Substitutions in an antibody Fv against a Bacillota antibiotic biosynthesis monooxygenase

The target is an antibiotic biosynthesis monooxygenase from Bacillota, or possibly one domain of it: MSNNRENVILYIRFKIKSGKKEEFRELLSANMRAMEHEPAFVSAVLSDDIDNSNEVTLFEIWKGTKESWLKEELPKPYRKRYENKLVDLIDERMISYLTPTNEWRTNLTNNKID

The starting binder is an antibody Fv: VH: QVQLQESGPGLVKPSETLSLTCTVSGFLKDLYYWHWVRQAPGKGLEWLGVINVNLMPVYNTPFTSRLTISVDTSKNQFSLKLSSVTAADTAVYYCAREKKDPLDHWGQGTLVTVSS VL: EIVLTQSPDFQSVTPKEKVTITCRASQSVESALHWYQQKPDQSPKLLIKHASTLVSGIPSRFSGSGSGTDFTLTINSLEAEDAATYYCQQSYGFLFTFGQGTKLEIK

Numbering runs sequentially along each chain rather than by an antibody scheme. Binder residues carry VH or VL, and residues without a prefix belong to the target. All structures and binding effects here are inferred by computation, and none has been measured.

The site has a largely helical stretch, from K66 to D88, and a strand, from E92 to Y97. It mixes hydrophobic side chains such as L70, L74, V87 and I95 with many charged ones. In the starting model, CDR-H1 pairs VH D30 with R93, rests VH L31 against L86, V87, I90 and R93, and hydrogen bonds VH Y33 to E83. CDR-H2 covers L70, L74 and I95. In CDR-H3, VH E98 and VH D101 both pair with K80, and VH K100 with D88. CDR-L3 lays VL Y92 on P77 and VL F94 across L74, P75 and K80. Each trial modifies the best design so far, which I call the parent sequence.

Trial 1 is VH D101T with VL G93L, which, per the model, probably impairs recognition of the target. The aspartate's salt bridge to K80 and hydrogen bond to N84 give way to a threonine that simply rests against N84. In CDR-L3, the leucine reaches P77, where glycine only grazed K80. Either substitution could be responsible, and neither is kept.

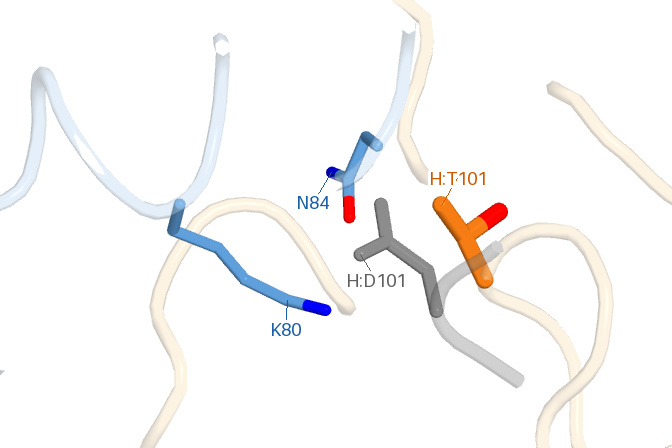
VH D101T beside target K80 and N84, with the old side chain in gray, the new one in orange and target residues in blue. Only one of the repeated predictions is pictured each time, with dashes for its possible hydrogen bonds; the text goes by what most predictions agree on, which may be fewer bonds.

As for trial 2, VH Y32V/N54Q, the Fv is predicted to bind about as well as the parent sequence, which stays. VH position 32 has no lasting contact with either side chain. VH N54 lies against I95 and bonds to Y97 through its own backbone, whereas the glutamine bonds to the backbone of I95. One hold on the strand seems to replace another.

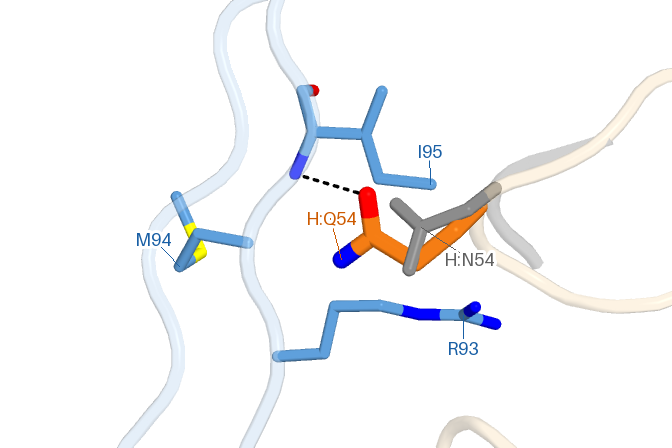
VH N54Q with target R93, M94 and I95.

In trial 3, VH D30Q/D101S produces predicted binding roughly equivalent to that of the parent sequence and is not adopted. The glutamine trades the R93 salt bridge for contact with E92 and a hydrogen bond to the R93 backbone. The serine still bonds to N84 but cannot pair its charge with K80 as aspartate did, being neutral. Both salt bridges therefore look replaceable.

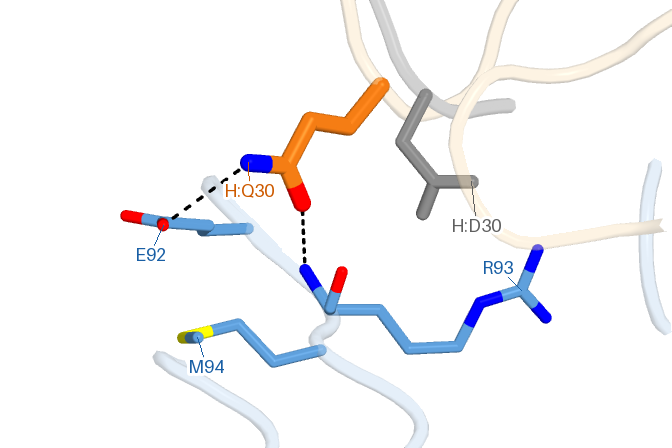
VH D30Q with target E92, R93 and M94.

Consider VH L31G/N54E, trial 4. Computed affinity is neither clearly raised nor lowered, so the parent sequence stands. Glycine gives up the leucine's hydrophobic contacts and only brushes V87, while the glutamate lies along R93 and bonds to the I95 backbone. New contacts elsewhere, VH V58 on L74 and P75 and VL Y92 on R81, may offset the missing leucine.

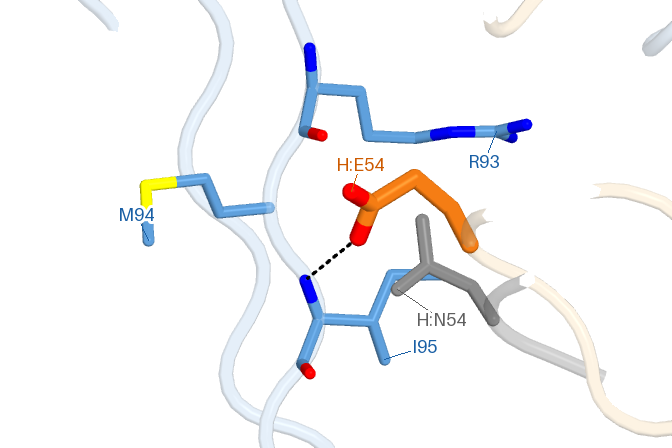
VH N54E with target R93, M94 and I95.

Per the model, VH L55D in trial 5 probably leaves recognition intact, and the parent sequence is unchanged. This CDR-H2 position lets go of L70 and L74 and forms a salt bridge with K66. Its neighbors take over the hydrophobic surface, VH M56 on L74 and I95 and VH P57 on L70, but VH N54 loses its backbone bond to Y97. The gains and losses appear to cancel.

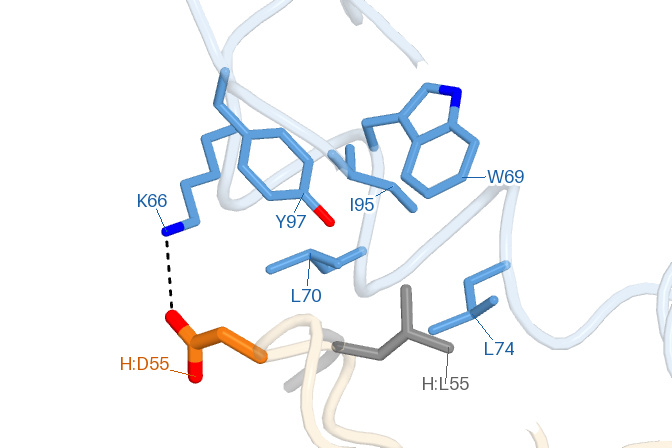
VH L55D with target K66, W69, L70, L74, I95 and Y97.

With trial 6, VH D30E/Y33T plus VL G93P, the Fv is predicted to bind far more loosely, and all three are dropped. The model cannot place this variant reliably, so there are no new contacts to interpret. Threonine may be too short to reach E83 as the tyrosine did, proline may distort CDR-L3, and glutamate may alter the pairing with R93, but these are guesses.

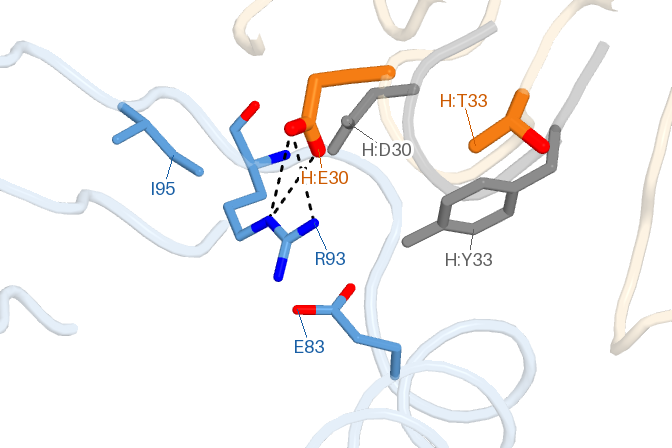
VH D30E/Y33T with target E83, R93 and I95.

Trial 7 combines VH K100M with VL G93Q/F94Y and produces much looser predicted binding than the parent sequence, which is retained. Again the binding geometry is uncertain. Methionine cannot make the lysine's salt bridge to D88, and the VL substitutions add bulk and polarity where CDR-L3 meets L74, P75 and K80. Their effects cannot be separated.

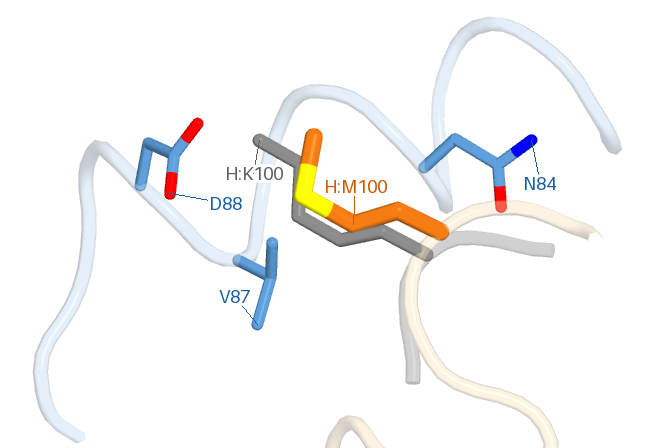
VH K100M with target N84, V87 and D88.

Take VH K100R with VL S91R, trial 8. Predicted affinity is lowered, and the pair is discarded. The VH arginine keeps the salt bridge to D88 but loses the lysine's contact with V87. The VL arginine presses against K80, which serine hardly reached. Repulsion between these positive charges is a plausible cause, although the VH substitution may contribute.

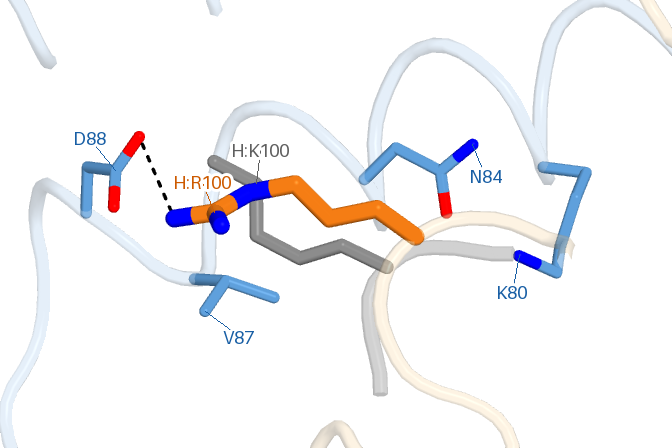
VH K100R with target K80, N84, V87 and D88.

The model suggests that VH Y33W/M56L, trial 9, leaves recognition much as it is, so neither is taken up. Tryptophan leans on E83 in place of the tyrosine's hydrogen bond, and leucine covers L70 as methionine did. Meanwhile VH D30 exchanges its R93 salt bridge for a bond to that residue's backbone, and VL F96 meets K80. Both substitutions preserve the general character of the side chain, which may be why they are tolerated.

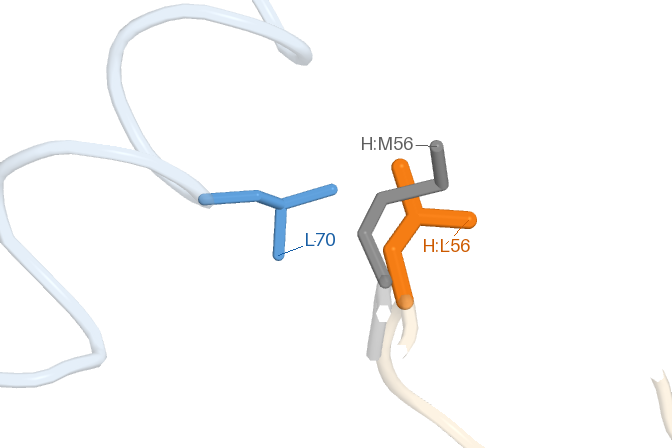
VH M56L with target L70.

Turning to trial 10, VH M56I, the Fv is expected to bind much like the parent sequence, and the methionine stays. Isoleucine sits on L70 in the same role, with no other contacts changing. This spot seems to accept hydrophobic side chains of several shapes.

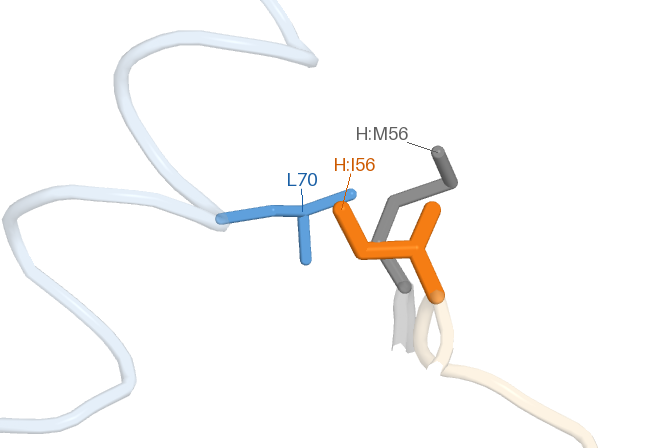
VH M56I with target L70.

In trial 11, VH D30N/D101G with VL G93T produces tighter predicted binding and becomes the parent sequence. The asparagine gives up the R93 salt bridge, touching E92 and bonding to the R93 backbone instead. Glycine all but withdraws from K80 and N84, and the VL threonine gains contact with P77. Around them, VH L55 reaches I95, VH V58 reaches L74 and VL F94 shifts from P75 to E83, while VH N54 loses its bond to Y97 and VH L31 leaves L86.

No single substitution can take the credit. Similar strand contacts appeared in trial 3, and a P77 contact in trial 1, without a net benefit, so the gain may lie in how the loops settle together.

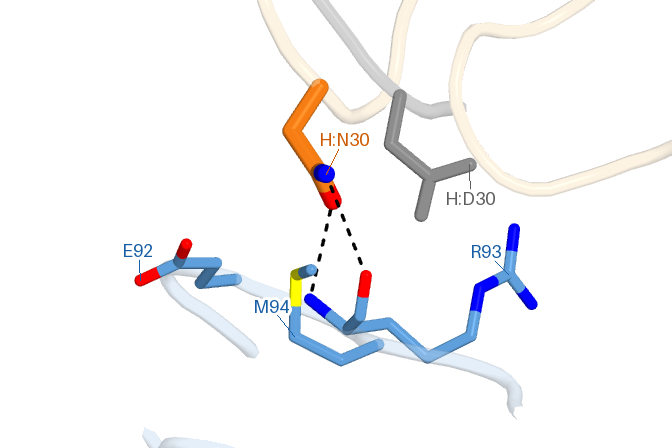
VH D30N with target E92, R93 and M94.

Consider VH L55D again, in trial 12. Relative to the new parent sequence, predicted affinity is greatly raised, and the substitution is carried forward. The leucine, here lying on L74 and I95, is replaced by an aspartate paired with K66. VH M56 moves from K66 onto L74, VH N54 gains a hydrogen bond to R93, and VH L31 regains L86.

The same salt bridge brought no clear gain in trial 5, so the background matters. One possible reason is that it then came at the expense of the VH N54 bond to Y97, which this parent sequence already lacks.

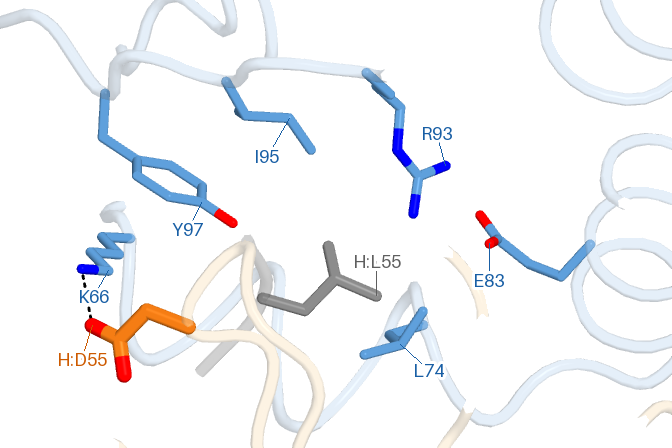
VH L55D with target K66, L74, E83, R93, I95 and Y97.

Per the model, VH N30G with VL F94W in trial 13 probably impairs recognition, and neither is kept. Glycine loses E92 and the R93 backbone bond, and only skims D91. Tryptophan keeps the phenylalanine's contacts and adds P75 and a bond to the L74 backbone. However, VL Y92 comes off P77, VL L95 comes off P75, and the salt bridge from VH D55 to K66 breaks. These losses may outweigh what the larger ring gains locally.

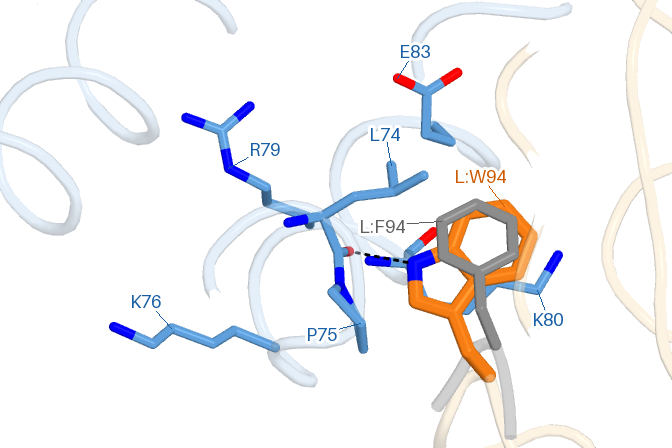
VL F94W with target L74, P75, K80 and E83.

As for trial 14, VH N30D/N52D with VL T93G, the Fv is predicted to bind more loosely, so the parent sequence holds. VH D30 recovers the R93 salt bridge in place of the backbone bond, VL G93 nearly loses P77, and VH position 52 hardly touches R93 before or after. VH N54 also loses its hydrogen bonds to R93. Two of these substitutions reverse part of trial 11, which hints at the value of that part, though the added charge at VH position 52 confounds the comparison.

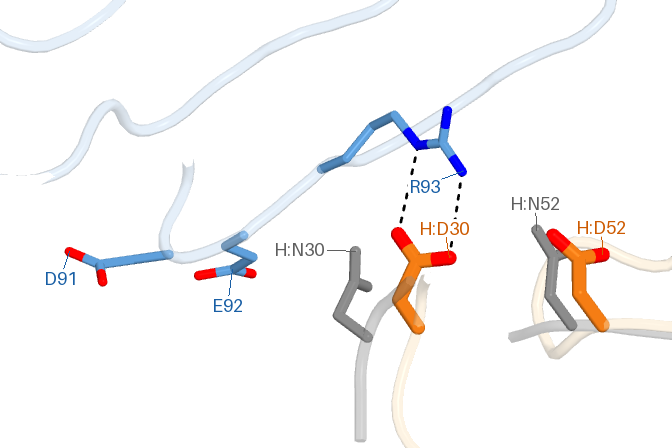
VH N30D/N52D with target D91, E92 and R93.

Trial 15, VH P57H with VL F96Y, produces tighter computed binding than the parent sequence, and both are carried forward. The direct contacts do not explain it, since histidine lies on L70 as proline did, and tyrosine on K80 as phenylalanine did. Nearby, VH N54 gains contact with M94, a bond to the I95 backbone and its old backbone bond to Y97, while giving up a bond to R93. VH M56 leaves L70 and VH L31 leaves L86. Replacing the proline may let CDR-H2 fit the strand better, but the VL substitution could matter too.

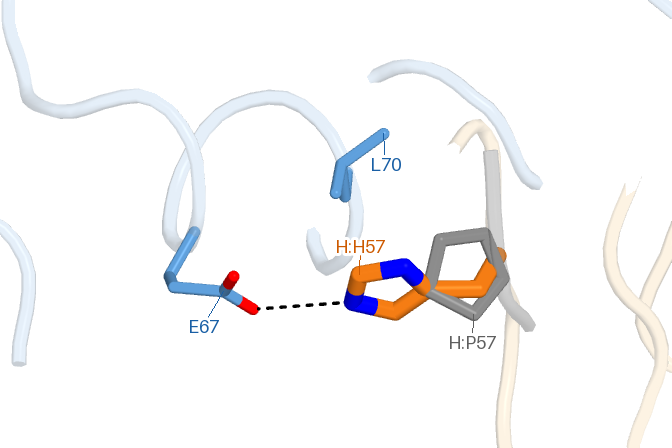
VH P57H with target E67 and L70.

Take VH L31G/M56L, trial 16. Predicted affinity is about level with that of the parent sequence, which remains in place. Glycine surrenders I90 and R93 and scarcely reaches V87, while the new leucine keeps the methionine's L74 and I95 and adds W69. VH N54 trades M94 and the I95 backbone bond for a bond to R93. As in trial 4, VH L31 seems dispensable, at least alongside a second substitution.

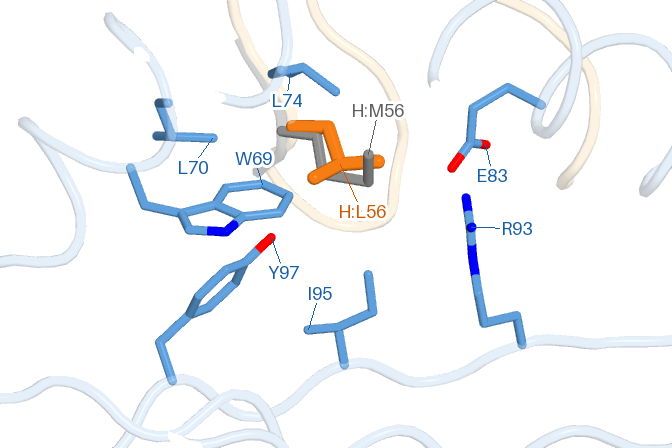
VH M56L with target W69, L70, L74 and I95.

The best design overall comes from trial 15. It carries VH D30N/L55D/P57H/D101G and VL G93T/F96Y, has a confidently modelled interface, and is predicted to bind far better than the starting Fv: VH: QVQLQESGPGLVKPSETLSLTCTVSGFLKNLYYWHWVRQAPGKGLEWLGVINVNDMHVYNTPFTSRLTISVDTSKNQFSLKLSSVTAADTAVYYCAREKKGPLDHWGQGTLVTVSS VL: EIVLTQSPDFQSVTPKEKVTITCRASQSVESALHWYQQKPDQSPKLLIKHASTLVSGIPSRFSGSGSGTDFTLTINSLEAEDAATYYCQQSYTFLYTFGQGTKLEIK

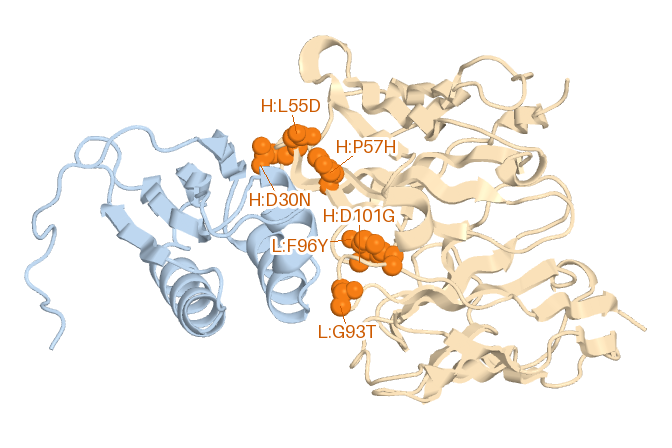
The whole final complex, with the target in pale blue, the binder in pale orange and side chains that differ from the start as orange spheres.

For this target, the predictions favor an aspartate at VH position 55 facing K66, with VH M56, VH H57 and VH V58 covering L70, L74 and I95. That aspartate is the only gain isolated to one substitution, and it appears only with the trial 11 substitutions present. VH position 56 accepts methionine, leucine or isoleucine. Along the strand, the favored design uses neutral amides, VH N30 and VH N54, to hydrogen bond to the target backbone.

On the helical stretch, it keeps VH E98 against K80, VH K100 against D88 and an aromatic at VH position 33 against E83, and it pairs VL E30 with R81. VH position 101 can be small and uncharged. In CDR-L3, the predictions favor aromatics at VL positions 92, 94 and 96 around L74, P77 and K80, with a modest threonine at VL position 93.

They argue against a positive charge beside K80 and, more tentatively because these came in combinations, against replacing VH K100, losing the ring at VH position 33, enlarging VL F94, or putting proline or a long side chain at VL position 93. Salt bridges are not uniformly valuable here, since the best design does without those from VH positions 30 and 101.